# Reshaping a minibinder for SATB2

Our target was the human DNA-binding protein SATB2, in this sequence: GSSGSSGPRSRTKISLEALGILQSFIHDVGLYPDQEAIHTLSAQLDLPKHTIIKFFQNQRYHVKHSGPSSG

We started from this 92-residue minibinder: QPGAPDFEEVLEQLSEKYRKYRKRFKRIWRRLKRRIERAKKRGDREALYKILEIVRNMIKRYRKEGNVLLANLANVLYIIILVRVFRILAAQ

Here is the predicted structure of the unmutated complex.
């Protein structure tokens, strides 16, 4: 990662709307979007791809560590 | 929202291997888009969810058949419809 000379590094905020859409995608399709799905979500929600990737990584971790395995 | 590409734009931007399916998916999108607009005008939330189910079932079928390219296209279509449906429902 770059060290950047600007002020504090902040992560891209995911709006309430985008969060709802991402959660709906997980519910309807699953936790494992392919590359085309990631690109499409990024473009539709106006979020960087790495933000989308990290969101799904975090959700997969949450599922593994918060409850039973998938039913 | 300004700047979000429509599904037809997305189809034109996909890699060459998807070219043979562009016409087919444009027709599917145009039919579903009309149904989404009718459901929006009528406030018919159940119709919106049924449209999402149709495309979700397309994804499942193409994956089961081993049609990876078609499954990927159906998944892209699903996302665009999901975003539209979510925004319609949020505005009501």
């Amino acid at each position: 990662g770059s060290s950047g000379s600007s002020g504090p590094r902040s992560r891209t905020k995911i709006s309430l709307e985008a969060l709802g859409i991402l959660q709906s995608f997980i519910h309807d399709v699953g936790l494992y979007p392919d590359q085309e799905a990631i690109h499409t979500l990024s473009a539709q929600l106006d979020l960087p791809k790495h933000t989308i990737i990290k969101f799904f990584q975090n959700q997969r971790y949450h599922v593994k560590h918060s409850g039973p395995s998938s039913g | 929202q300004p700047g979000a590409p429509d599904f037809e734009e997305v189809l034109e931007q996909l890699s060459e291997k998807y070219r043979k399916y562009r016409k087919r998916f444009k027709r599917i999108w145009r039919r579903l888009k009309r149904r989404i607009e009718r459901a929006k005008k009528r406030g018919d939330r159940e119709a919106l969810y049924k449209i999402l189910e149709i495309v979700r079932n397309m994804i499942k079928r193409y994956r089961k058949e081993g049609n990876v390219l078609l499954a990927n296209l159906a998944n892209v279509l699903y996302i665009i419809i999901l975003v539209r449906v979510f925004r319609i429902l949020a505005a009501q």

The site spanned helical stretches of the target, from E17 to V29 and from E36 to L45, with D34 in the loop between them. It mixed greasy residues, such as I21, F25 and L41, with acidic ones. The binder met it mainly through its fourth helix.

Every structure and outcome I'll describe was computed, and none was measured at the bench. Each step was compared with the best design so far, which I'll call the template.

## Step 1: A to P at position 4

The binder's A4, in a loop, rested against the target's Q44. With this substitution, the template was predicted to be outperformed, so we carried P4 forward. Proline touched the same residue, and any benefit may have come from stiffening the loop.

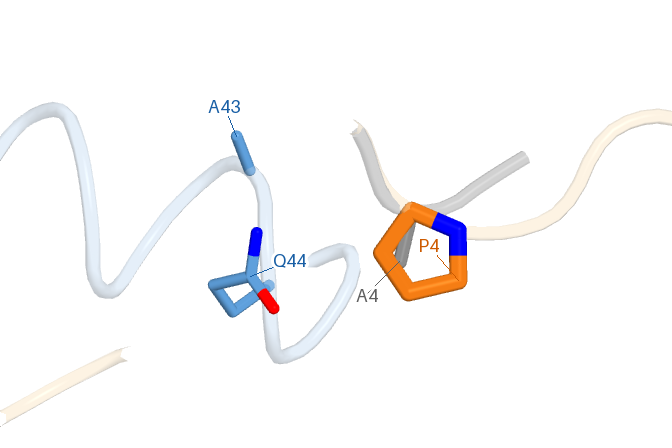
A to P at position 4 beside the target's A43 and Q44, with the old side chain gray, the new one orange and target residues blue. Here and below, any dashes link polar atoms that lie close in one sampled model; the text follows the consensus of the predictions, so the two can differ.

## Step 2: I to L at position 79

The binder's I79, in the fourth helix, nestled among the target's F25, A37, T40 and L41. Predicted affinity after the substitution stood far below the template's, and no reliable bound arrangement emerged. Leucine is just as large but branches differently, so I suspect this pocket was particular about shape.

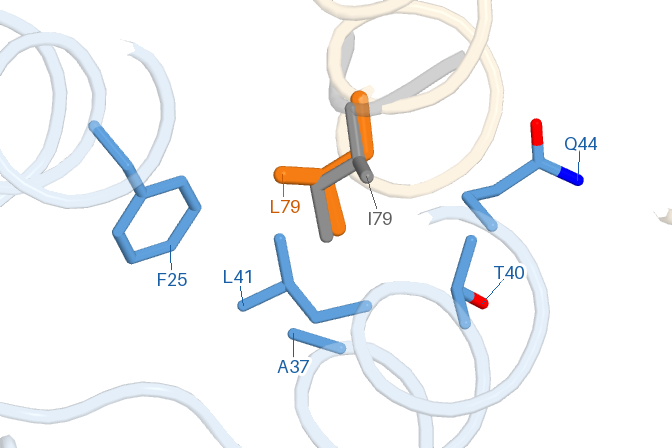
I to L at position 79, with the target's F25, A37, T40, L41 and Q44.

## Step 3: V to P at position 76

One turn earlier, the binder's V76 lay against the target's E36 and T40. If I had to sum up the prediction, it'd be much worse. P76 kept only T40, while the binder's Y78 picked up the target's F25. Proline cannot donate a backbone hydrogen bond and probably distorted the helix.

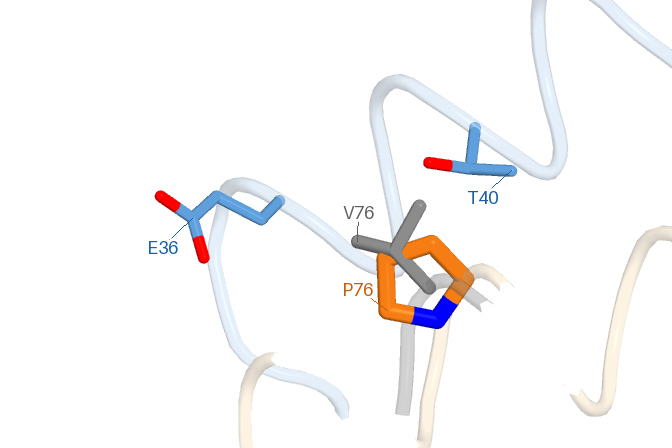
V to P at position 76, with the target's E36 and T40.

## Step 4: I to T at position 80

On the same helix, I80 covered the target's T40 and Q44. Seemingly, the variant's affinity was far lower than the template's, as modelled. Threonine only grazed T40, and a new hydrogen bond from the binder's Q13 to the target's H39 did not compensate. The smaller, polar side chain likely buried too little surface.

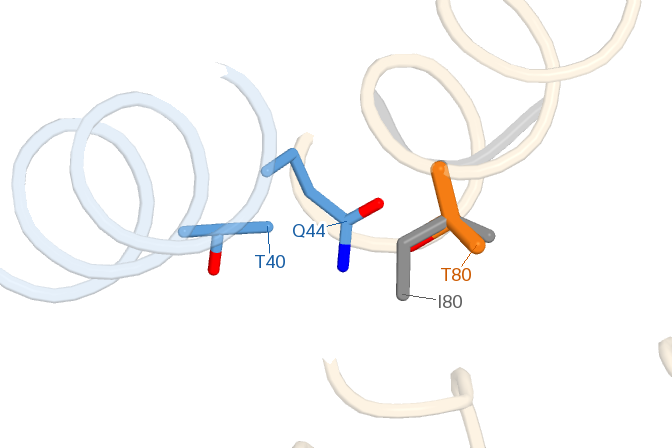
I to T at position 80, with the target's T40 and Q44.

## Step 5: S to P at position 15

The binder's S15, in a loop, had no lasting contact with the target. The variant was expected to outperform the template, and took its place. P15 only brushed the target's E36, so a more rigid loop seems a likelier explanation than the contact itself.

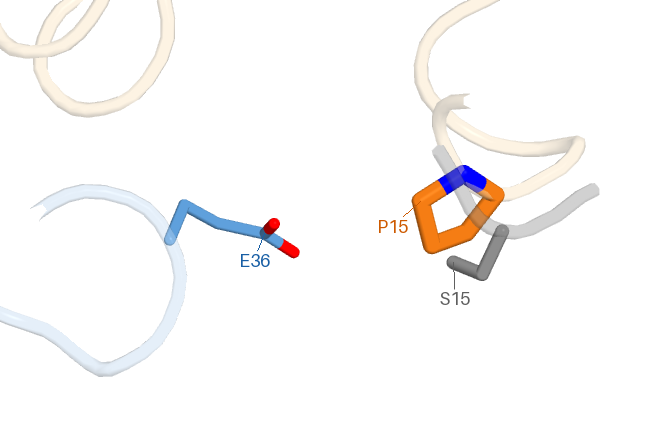
S to P at position 15, with the target's E36.

## Step 6: R to Y at position 63

In the binder's third helix, R63 just reached the target's V29. Predicted affinity stood about level with the template's, and we kept arginine. Tyrosine made no persistent contact, suggesting that little depended on this position.

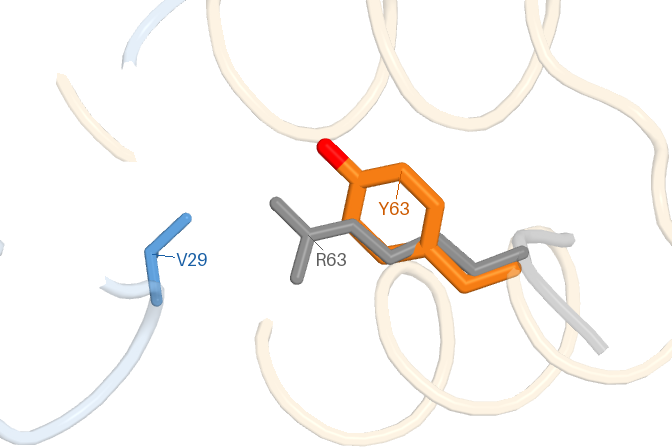
R to Y at position 63, with the target's V29.

## Step 7: P to E at position 5 and V to I at position 76

The binder's loop residue P5 leaned on the target's A43 and made a backbone hydrogen bond to Q44, while V76 met E36 and T40. My summary of this prediction would be far worse. E5 kept the hydrogen bond but lost A43, and I76 kept both partners. Losing proline's packing and rigidity may have hurt, but this step alone could not separate the substitutions.

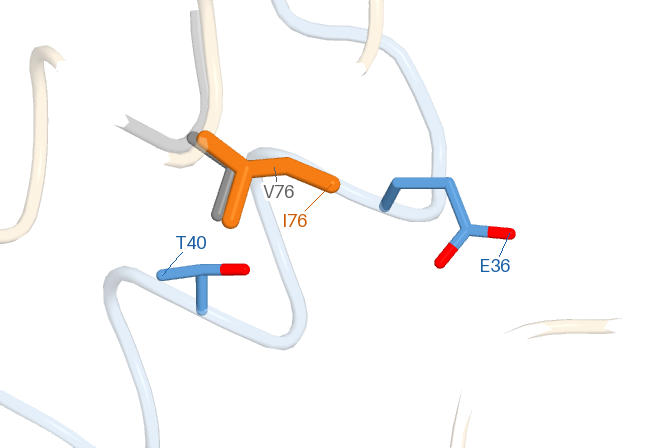
V to I at position 76, with the target's E36 and T40.

## Step 8: I to L at position 79, revisited

The template now carried P15, with I79 still among the target's F25, A37, T40 and L41. Computed affinity was again far lower, with no dependable placement of the binder. That strengthened the case for shape mattering here.

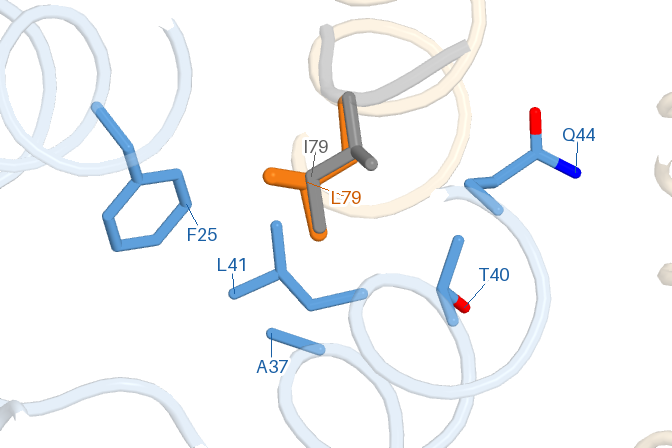
I to L at position 79, alongside the target's F25, A37, T40, L41 and Q44.

## Step 9: L to M at position 82

The binder's L82, in the fourth helix, pressed against the target's I21, S24 and F25. The template was predicted to remain the better binder by a wide margin. Methionine kept S24 and F25 but let go of I21. Its flexible, unbranched chain perhaps filled this hydrophobic patch less snugly.

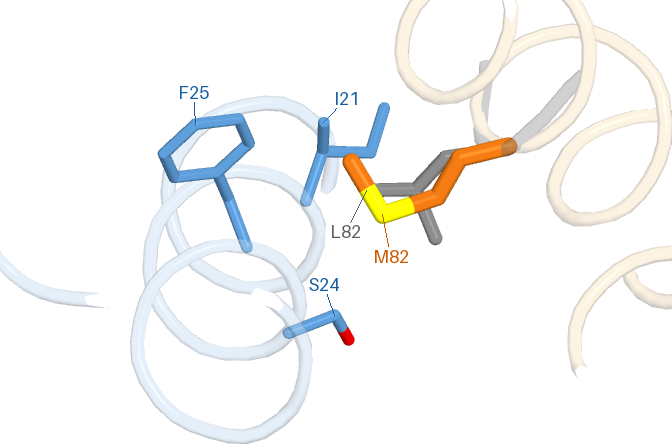
L to M at position 82, with the target's I21, S24 and F25.

## Step 10: P to L at position 15 and F to Y at position 86

The binder's P15 skimmed the target's E36, and F86, on the fourth helix, lay over G20 and I21. Modelled affinity fell far below the template's. L15 had no stable contact, while Y86 kept both partners and added E17. A looser loop or an awkwardly placed hydroxyl could have been responsible, but the contacts didn't settle it.

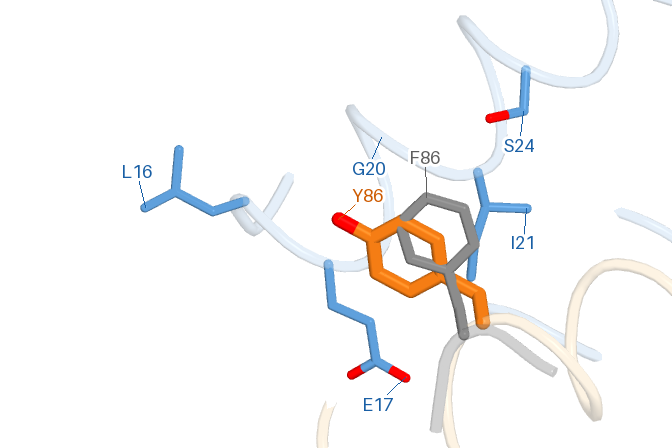
F to Y at position 86, with the target's L16, E17, G20, I21 and S24.

## Step 11: N to E at position 75

The binder's N75, also on the fourth helix, hydrogen-bonded to the target's D34. In short, the prediction was much worse, and it offered no trustworthy complex. Glutamate would have brought a negative charge close to that aspartate, so repulsion is a reasonable guess.

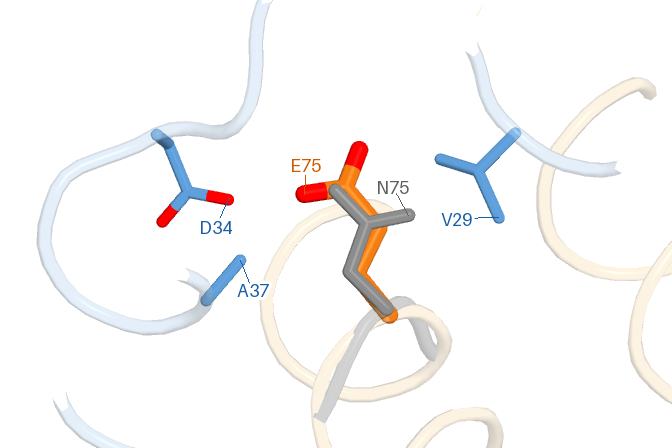
N to E at position 75, laid onto the earlier design's pose, with the target's V29, D34 and A37.

## Step 12: I to W at position 79

We returned to the binder's I79 and its pocket of F25, A37, T40 and L41 on the target. The variant's predicted affinity appeared far lower, and its position on the target was uncertain. Tryptophan was presumably too bulky for a space that had not suited even leucine.

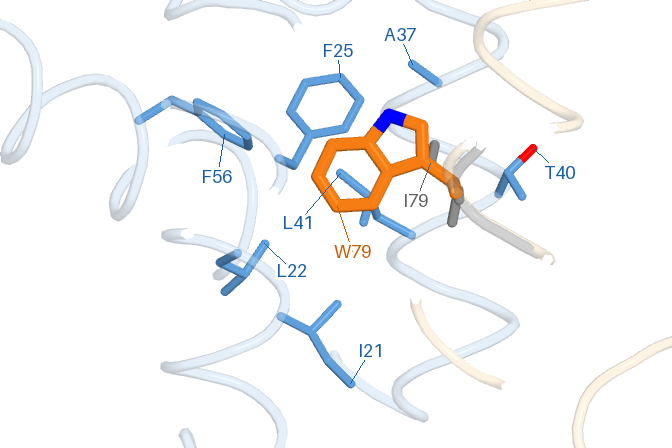
I to W at position 79, laid onto the earlier design's pose, with the target's I21, L22, F25, A37, T40, L41 and F56.

## Step 13: R to N at position 56

From the third helix, the binder's R56 lay against the target's D28 and formed a salt bridge with it. The template was expected to bind far better than this variant, which found no convincing bound position. Short, neutral asparagine cannot make that bridge, which probably explains the loss.

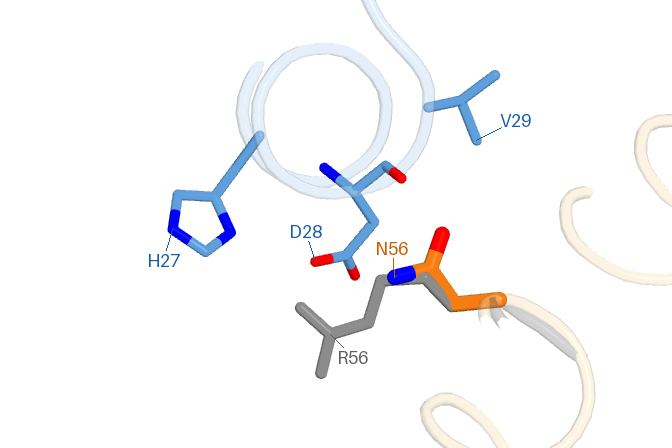
R to N at position 56, laid onto the earlier design's pose, with the target's H27, D28 and V29.

## Step 14: R to K at position 56 and N to T at position 75

Here the binder's R56 was paired with the target's D28, and N75 with D34. Predicted affinity rose above the template's, and we carried both substitutions forward. K56 preserved the packing and salt bridge, while T75 traded the hydrogen bond for contact with the target's F25. Lysine's charge and threonine's methyl group plausibly suited those partners, but neither substitution was tested alone.

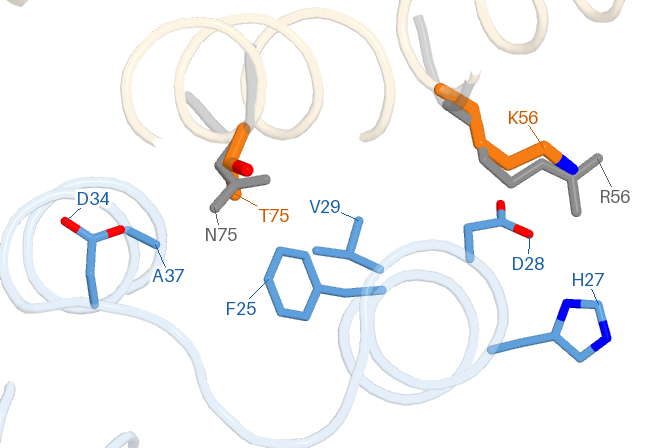
R to K at position 56 and N to T at position 75, with the target's F25, H27, D28, V29, D34 and A37.

## Step 15: V to I at position 76

The binder's V76 still touched the target's E36 and T40. In a word, the prediction was neutral, so valine stayed. I76 contacted only T40, and the binder's N72 switched from packing against the target's D34 to hydrogen-bonding with it. Isoleucine thus seemed tolerable, which pointed to E5 as the trouble in step 7, although the template had changed since.

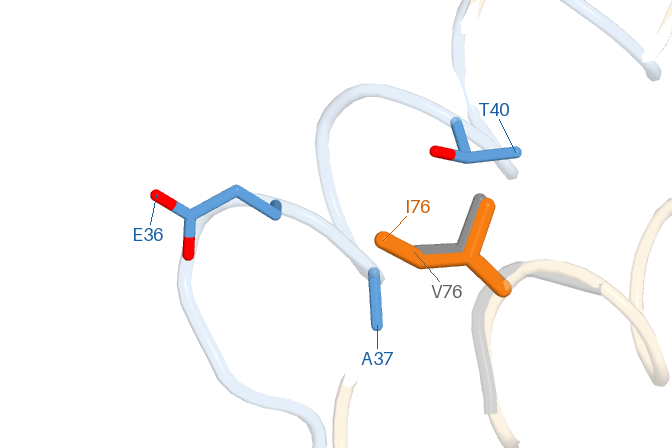
V to I at position 76, with the target's E36, A37 and T40.

## Step 16: Y to K at position 78

The binder's Y78, on the fourth helix, hydrogen-bonded to the target's D28 and sat against both D28 and V29. Computed affinity seemed about the same, and we kept tyrosine. Lysine lost V29 but formed a salt bridge with D28.

Elsewhere, the binder's I79 gained the target's Q44, while I80 lost T40, L82 lost I21, and R87 lost a hydrogen bond to Q44's backbone. The new charge pair may have roughly offset those losses.

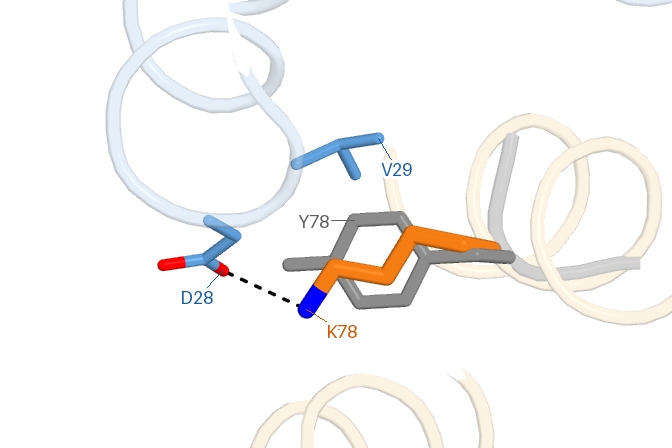
Y to K at position 78, with the target's D28 and V29.

## What this target wants

The best design came from step 14 and carried P4, P15, K56 and T75. It was predicted to bind far better than the start, with a confidently modelled interface.

Its sequence was: QPGPPDFEEVLEQLPEKYRKYRKRFKRIWRRLKRRIERAKKRGDREALYKILEIVKNMIKRYRKEGNVLLANLATVLYIIILVRVFRILAAQ

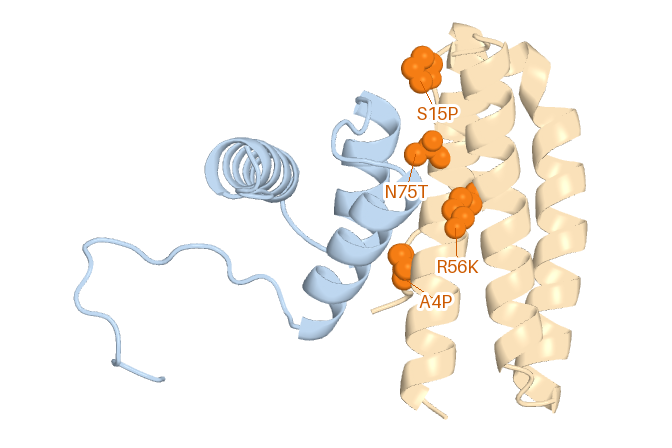
The whole final complex, with the target pale blue, the binder pale orange and side chains that differ from the start as orange spheres.

So what did the predictions favor? At the center, they favored well-fitted hydrophobic side chains on the binder's fourth helix: I79 in the pocket around the target's F25 and L41, I80 over T40 and Q44, L82 against I21, and valine or isoleucine at 76. The binder's V83 and F86 extended that surface, though neither was varied alone.

Around it, they favored a long, positive side chain at binder position 56 facing the target's D28, and accepted tyrosine or lysine at 78. Threonine at 75 did well together with K56. The binder's R87 paired with the target's E17 but went untested. In the loops, proline was preferred at 4 and 15, and probably at 5.

The predictions argued against reshaping or enlarging the binder's I79, making 80 small and polar, putting methionine at 82 or proline at 76, removing the charge at 56, and placing an acid at 75 beside the target's D34.